Swaps in a minibinder against a Companilactobacillus MobB domain protein

The target was the molybdopterin-guanine dinucleotide biosynthesis protein B (MobB) domain-containing protein of Companilactobacillus.

Target sequence: MVVTFQIVGHKKSGKTTLTNDFLKIGRRLGLEIAVVKHTHGPVDIPNNTDTGKFYENSDDVLLLNDTQTIHYQRNIEQTTLEQIKQLQQTTQADFLIIEGLKELSYEKIVLLKKDETVAGFGEISNVKNFASIQKSTTTDDVLSLMDLDSRTKFIKKFLRDIQDD

Starting binder sequence: MPLIDQIVEIALAYIRAGGRPRRSYRLRDDDGNEHDLDVAWDDKENDAKAILYFGPNKEHWLEEKDVEWVARNIARKAQ

Co-folded model of the target and the binder:
């Protein structure tokens, strides 16, 4: 089973930034990291490409070459969690990062904005770290990841530690 | 010698010697398959480090303390 963890936080907390840093550093360490991103808004599909145009009138479009696949799908009967579990079973990645979906129970890094507190974030399960990539004003025990060197050291340690579990 | 151990030996020796110049190796794993490994030294102003080139178009950045972990990651995927 692929080692899975979440990066969660409110809008503009830096979830995408930290997720990208995990991907870049993981790649440099010879690790493959899969990603799930959930959005409440529309999925942005380019409609000026052949496949984007096909997708305007098809619920199921597969774009292939010898090494890559993109699959556009609508009206999937599976839940979000079922789709995540299917990816967990089929991926060859070393890790899976779920960006968001704070209601899920995987181990989490919780990103706080500079004006947020741990208590103010609300109910959340299986938190490994509360952290911020911003200059936090709280007195809470929140890991600072604002400095890129300390962020890199944290990412390496986090991946090594959770892989060994 | 397993592929991971060959990579570790080369990378540690290179780092401990202070890098330079770039070196190229042809490694043979226990199944007889050949793998190309290059090592290079990047001493850009802020961040001197060893770089392994292993597999097509992939570069892996190394500090001495990470060599075994990185070697395991890249050797596992090659086999």
């Amino acid at each position: 089973m692929v080692v899975t963890f979440q990066i969660v936080g409110h809008k503009k907390s830096g979830k995408t930034t930290l997720t990208n840093d995990f991907l870049k550093i993981g790649r440099r360490l010879g690790l493959e990291i899969a990603v799930v991103k959930h959005t409440h808004g529309p999925v942005d599909i380019p409609n000026n490409t052949d496949t984007g145009k096909f997708y305007e009138n098809s619920d199921d479009v597969l774009l292939l070459n010898d090494t890559q696949t993109i699959h556009y799908q609508r009206n999937i009967e599976q839940t979000t969690l079922e789709q995540i579990k299917q990816l967990q079973q089929t991926t060859q990645a070393d890790f899976l990062i779920i960006e968001g979906l704070k209601e899920l129970s995987y181990e989490k890094i919780v990103l706080l904005k500079k004006d947020e507190t741990v208590a103010g974030f609300g109910e959340i399960s299986n938190v490994k770290n509360f952290a911020s990539i911003q200059k936090s004003t709280t007195t809470d025990d929140v890991l600072s990841l604002m400095d890129l060197d300390s962020r890199t050291k944290f990412i390496k340690k986090f991946l090594r530690d959770i892989q060994d579990d | 010698m397993p592929l991971i151990d060959q990579i570790v030996e080369i990378a540690l020796a290179y780092i401990r010697a202070g890098g330079r110049p770039r070196r190229s190796y042809r490694l043979r794993d226990d199944d007889g398959n050949e793998h190309d490994l290059d090592v290079a030294w990047d001493d850009k102003e802020n961040d001197a480090k060893a770089i392994l080139y292993f597999g097509p178009n992939k570069e892996h950045w190394l500090e001495e303390k990470d060599v075994e972990w990185v070697a395991r990651n890249i050797a596992r995927k090659a086999q």

All structures and outcomes described here were computed, not measured.

Trial 1. With H60L, E63Q and K77F, the binder was expected to bind far less tightly than the starting design, which served as the template. No reliable pose emerged. The binder's His60, on strand 4, had only grazed the target, but its loop residue Glu63 had paired with target Lys156. Its Lys77, on helix 2, had bonded to the target's Gly30 backbone and Asp94. Removing both charges may have been costly, though no swap was isolated.

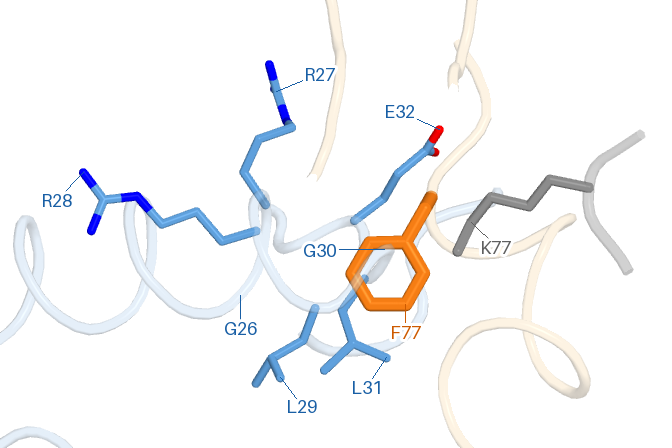
K77F laid onto the earlier pose near target Gly30 and Leu31, with the old side chain gray, the new one orange and target residues blue. Only one of the repeated predictions is pictured each time, with dashes for its possible hydrogen bonds; the text follows the consensus of the predictions, so the two can differ.

Trial 2. Predicted binding strength for the K58E, E63H variant was lower than for the template, and its placement was uncertain. The binder's Lys58, on strand 4, had held no steady contact. Histidine at 63, being mostly neutral, would poorly replace glutamate's salt bridge to target Lys156, a possible but unproven cause.

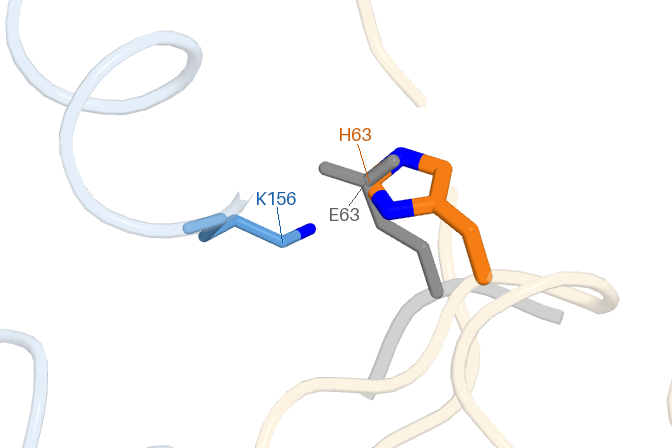
E63H beside target Lys156.

Trial 3. The H60L, N73R variant was set against the template, and its modelled binding was far inferior, with no dependable pose. The binder's Asn73, on helix 2, had hydrogen-bonded to the backbone of target Leu29 and rested against Gly30 and Leu31. A long, charged arginine may have been hard to fit there, although H60L could also have contributed.

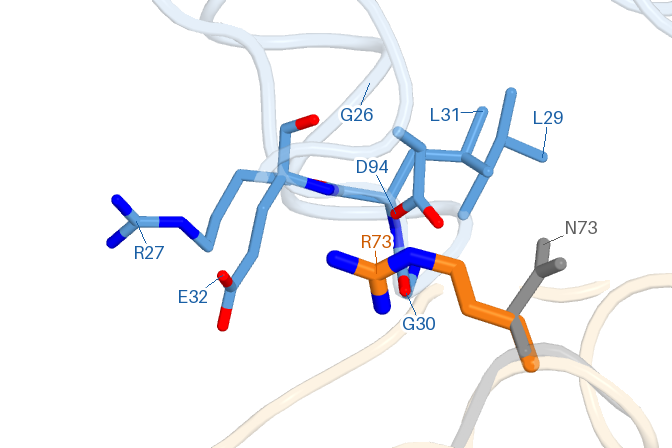
N73R laid onto the earlier pose near target Leu29, Gly30 and Leu31.

Trial 4. With N73K alone, the binder was expected to bind much less tightly, and again it could not be placed with confidence. Changing this one position was therefore enough to unsettle the model. Asparagine's compact, neutral amide apparently suited the target backbone around Leu29 better than a long cation did.

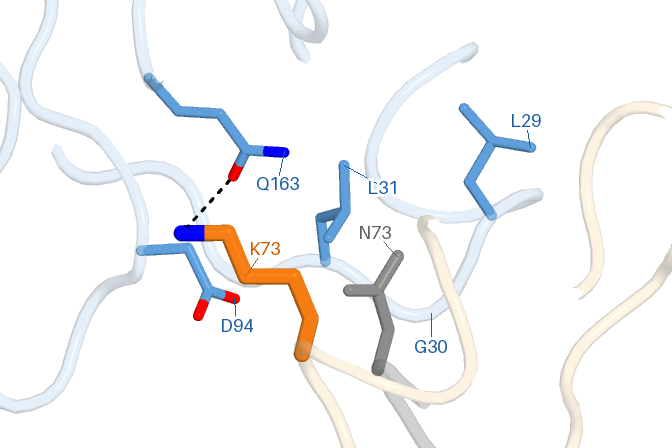
N73K near target Leu29, Gly30 and Leu31.

Trial 5. Computed binding for the A40F, K58D, H60L variant was far stronger, and it became the template. Binder Asp58 formed a salt bridge to target Arg28, which lysine's positive charge would have repelled, and Leu60 packed against the same arginine. Position 40, on strand 2, had no steady contact before or after. The pose shifted, bringing binder Phe54 onto Arg28 and Ile4 onto target Leu29 and Gly30, while the Trp61 backbone bond to Arg28 and the Glu63 bridge to Lys156 were lost. Credit could not be divided among the swaps, but H60L was evidently not harmful in every setting.

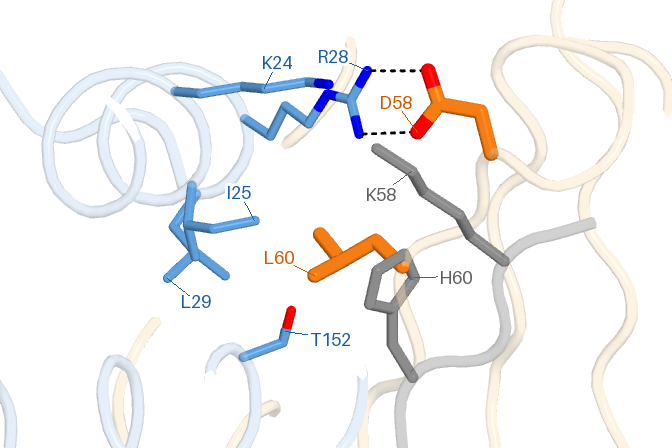
H60L and K58D near target Lys24, Arg28 and Leu29, with the old binder laid onto the new pose.

Trial 6. The R76G variant proved inferior to the template in predicted binding. The binder's Arg76, on helix 2, had formed a salt bridge with target Asp94, whereas glycine made no steady contact. Binder Arg72 also lost its bridge to target Asp164, though Val70 gained packing on Leu29. Glycine favors helices poorly, so a loosened helix may have mattered more than the missing charge.

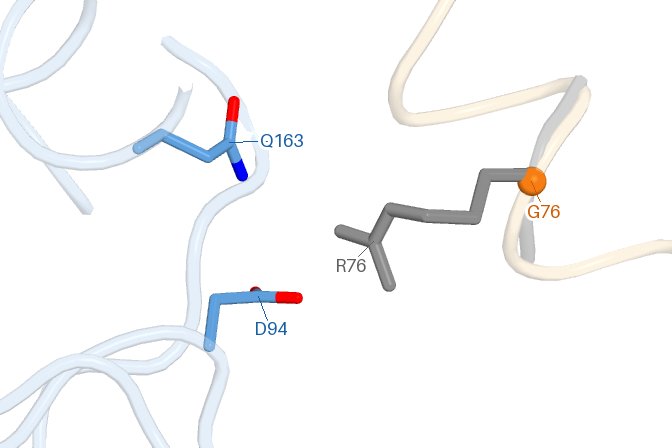
R76G near target Asp94 and Gln163.

Trial 7. With F54G and N73F, the binder was expected to bind far less tightly. Glycine on strand 3 removed the ring that had lain against target Arg28. Binder residue 73, which in the template hydrogen-bonded to target Gln163, now packed on Arg27 and Gly30. The pose moved, breaking the binder's Asp58 bridge and Ile4 packing. Around target Arg28, binder Glu45 gained a salt bridge and Trp61 a backbone bond, but Lys49 brought a like charge close. Either swap could have driven the rearrangement.

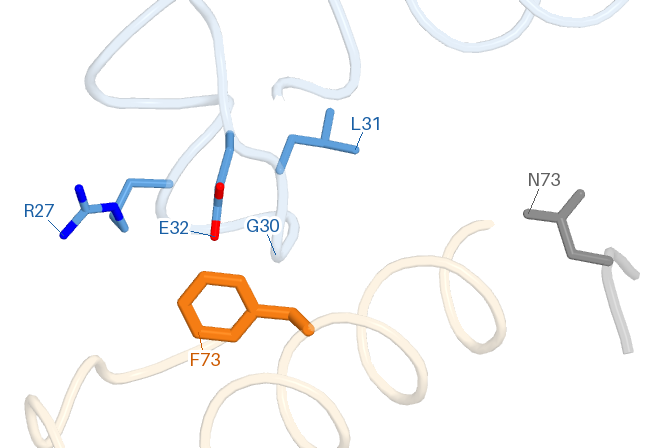
N73F near target Arg27 and Gly30, with the old binder laid onto the new pose.

Trial 8. Modelled binding strength for the F54M variant fell below the template's. Methionine still touched target Arg28, but binder Leu60 lost its packing there, and Ile4 lost contact with target Gly30. A flat aromatic ring probably supported the arginine and its neighbors better than a flexible chain.

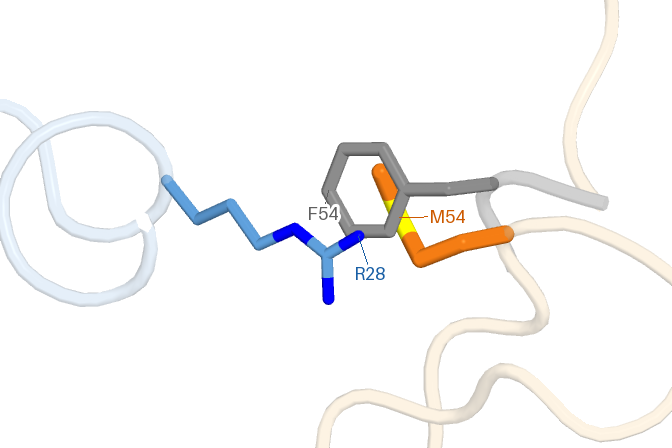
F54M beside target Arg28.

Trial 9. Compared with the template, the F54W, L62P variant was computed to bind far more weakly and had no credible pose. Tryptophan may have been too bulky for the place phenylalanine held against target Arg28. Binder Leu62 had barely reached target Leu29 and Lys156, but proline lacks a backbone NH and could have disrupted strand 4.

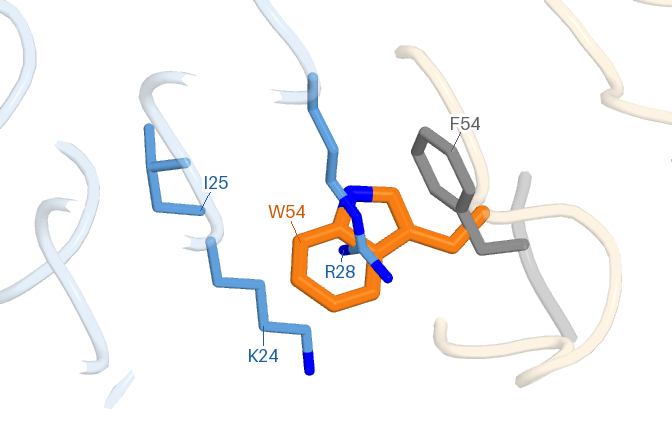
F54W laid onto the earlier pose near target Lys24, Ile25 and Arg28.

Trial 10. With I4V, F54R and N73L, the binder was expected to bind much less tightly, and no pose could be trusted. Valine shortened the helix 1 side chain that had packed on target Leu29 and Gly30. Arginine put a positive charge where a ring had met target Arg28, and leucine could not reproduce the hydrogen bond to target Gln163. Each was a plausible liability.

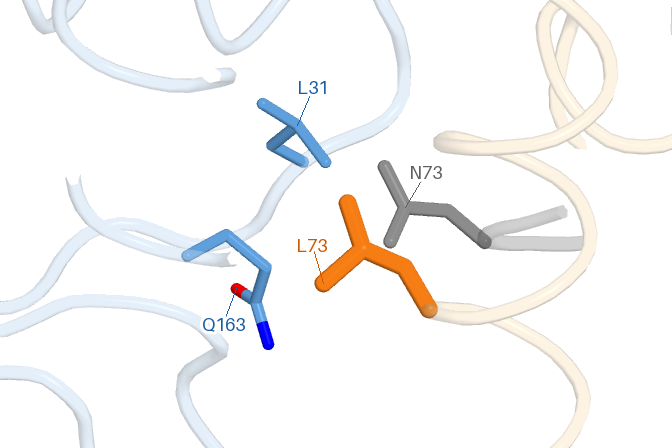
N73L near target Leu31 and Gln163.

Trial 11. Predicted binding strength for the A48L, K65A variant was higher, and both swaps were carried into a new template. The binder's Lys65, on helix 2, had pressed against target Arg160, like charge against like, whereas alanine only brushed it. Binder Asp58 gained a second bridge, to target Lys24, while Ile4 lost contact with Gly30. Relief of repulsion was a likely explanation, though position 48, on strand 3 and without steady target contact in either form, might have helped indirectly.

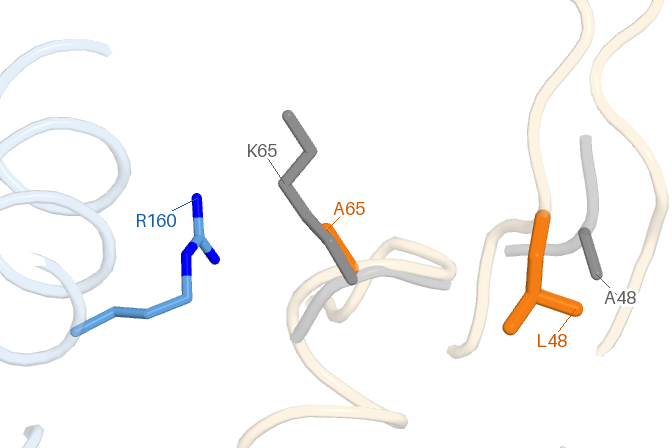
K65A and A48L, with target Arg160.

Trial 12. The D58N, L60I, D66P variant was far inferior to the template in modelled binding and gave no convincing pose. The swaps removed two binder carboxylates: Asp58 had bridged target Lys24 and Arg28, and Asp66 had bridged Lys156 and Arg160. Proline could also have distorted helix 2, and isoleucine reshaped a side chain that had packed on target Arg28 and Leu29. Their separate costs remained unknown.

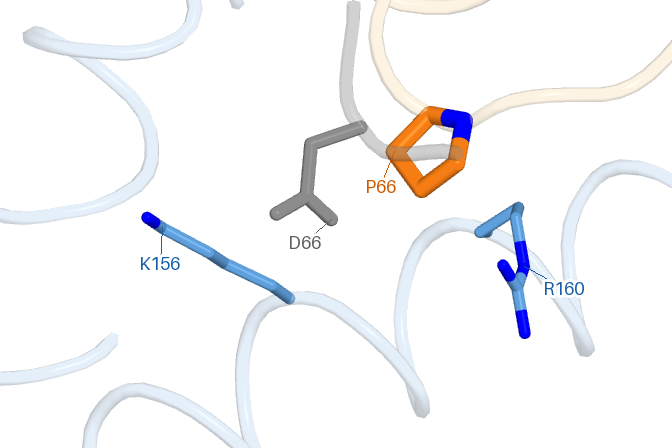
D66P near target Lys156 and Arg160.

Trial 13. With D66Y and K77R, the binder was expected to bind less tightly. Arginine kept lysine's bonds to the target's Gly30 backbone and Asp94. Tyrosine packed on target Lys156, Lys157 and Arg160 but gave up both of aspartate's salt bridges, although binder Glu63 regained one to Lys156. The contacts suggested, without proving it, that this basic patch preferred an acid to a ring.

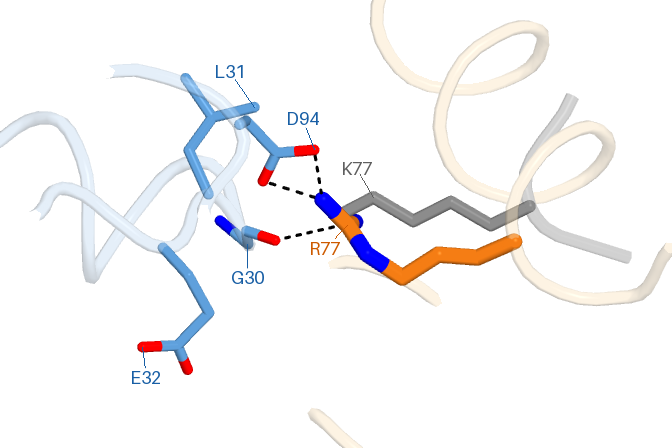
K77R near target Gly30 and Asp94.

Trial 14. Computed binding for the R76L variant was about level with the template's, and the swap was not kept. Leucine lost the bridge to target Asp94 and made no steady contact in its place, so that bridge appeared dispensable. Since leucine favors helices, the result supported a backbone explanation for the glycine of trial 6.

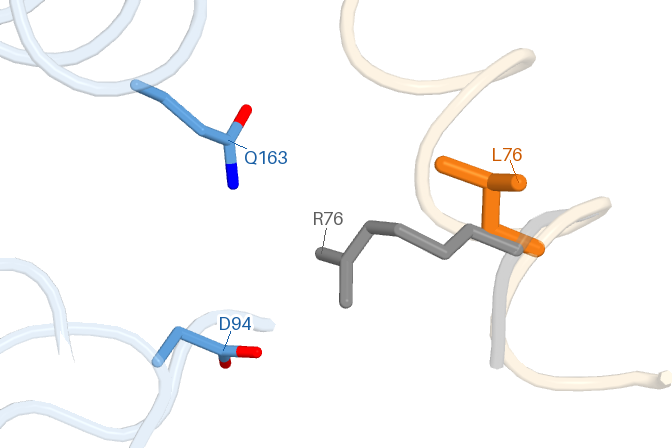
R76L near target Asp94 and Gln163.

Trial 15. Set against the template, the L62D variant had far inferior predicted binding and no reliable pose. The binder's Leu62 had only skimmed target Leu29 and Lys156, so lost contacts hardly explained the result. Aspartate may have put a charge in nonpolar surroundings or weakened strand 4, and proline in trial 9 would likewise have been a poor stand-in.

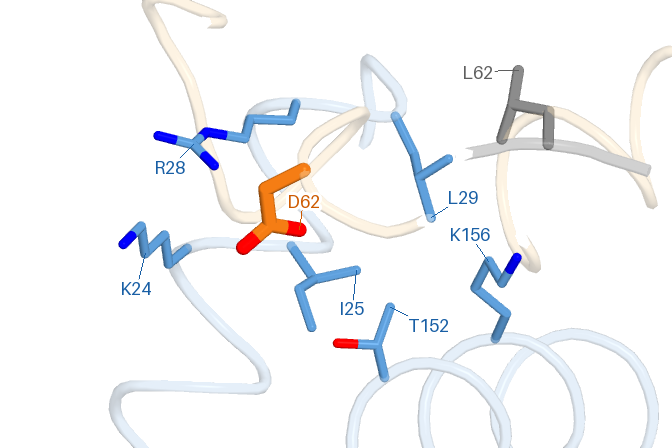
L62D laid onto the earlier pose near target Leu29 and Lys156.

Trial 16. With R72M, the binder was expected to bind about as tightly as the template, which was retained. This helix 2 position lost its salt bridge to target Asp164 without finding another partner, and binder Trp69 lost its packing on target Leu29. The ion pair seemed to add little, perhaps because water competed for both charges.

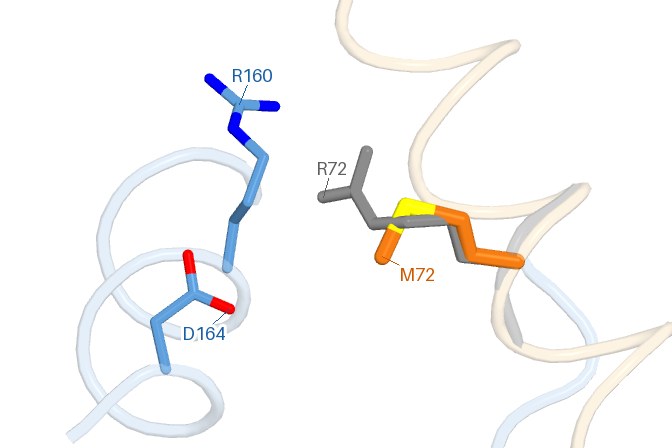
R72M near target Arg160 and Asp164.

Trial 17. Modelled binding strength for the F40A, D58Q variant was far lower. Glutamine kept a hydrogen bond to target Arg28 but forfeited aspartate's salt bridges to it and to Lys24. Binder position 40 had no steady target contact in either form. Loss of the acid was the more direct explanation, although Phe40 might have supported the binder's fold.

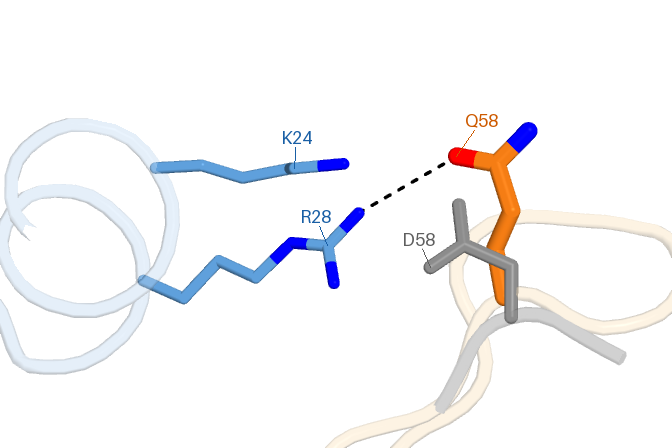
D58Q near target Lys24 and Arg28.

Trial 18. The E59Y variant was superior to the template in predicted binding and replaced it. The binder's Glu59, on strand 4, had only grazed target Arg28, whereas tyrosine both packed on target Asp149 and hydrogen-bonded to it. Its neutral ring and hydroxyl plausibly suited an acidic partner that glutamate would have repelled.

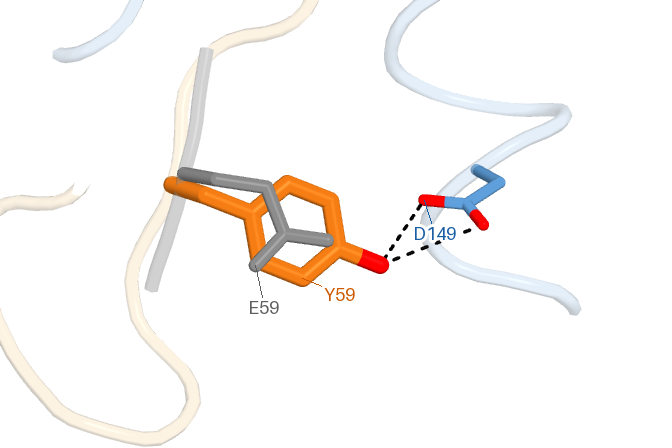
E59Y beside target Asp149.

The best design carried A40F, A48L, K58D, E59Y, H60L and K65A. It was predicted to bind far better than the starting design, with a confidently modelled interface.

Final binder sequence: MPLIDQIVEIALAYIRAGGRPRRSYRLRDDDGNEHDLDVFWDDKENDLKAILYFGPNDYLWLEEADVEWVARNIARKAQ

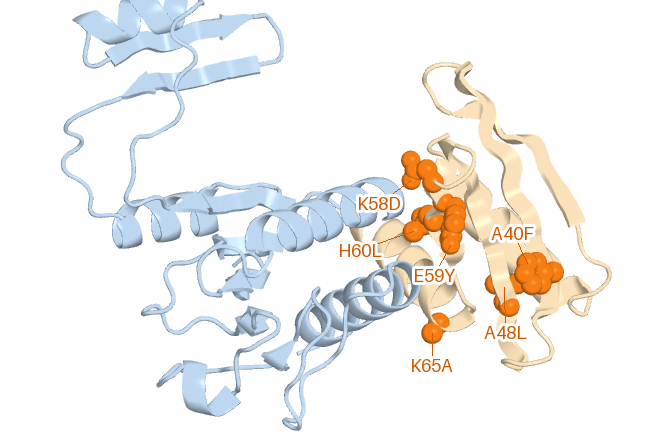
The final complex, with the target pale blue, the binder pale orange and side chains that differ from the start as orange spheres.

Against this target, the predictions favored acids facing two basic patches: binder Asp58 at target Lys24 and Arg28, and binder Asp66 at Lys156 and Arg160. They favored nonpolar packing around target Arg28 and Leu29 from Phe54, Leu60 and Ile4, and a tyrosine at 59 to meet Asp149. On helix 2, the favored pattern was a small neutral residue at 65, an amide at 73 for target Gln163, and a cation at 77 for Gly30 and Asp94. Two binder tryptophans, never varied, also carried the modelled interface: Trp61 against target Thr152, Lys153 and Lys156, and Trp69 against Leu29, Leu31, Leu159, Arg160 and Gln163.

The salt bridges from binder positions 72 and 76 each appeared optional. The predictions argued against lysine at 73, methionine at 54, aspartate at 62 and glycine at 76. Less directly, they discouraged neutralizing the two key acids, putting proline in strand 4 or helix 2, and placing positive charge beside the target's arginines.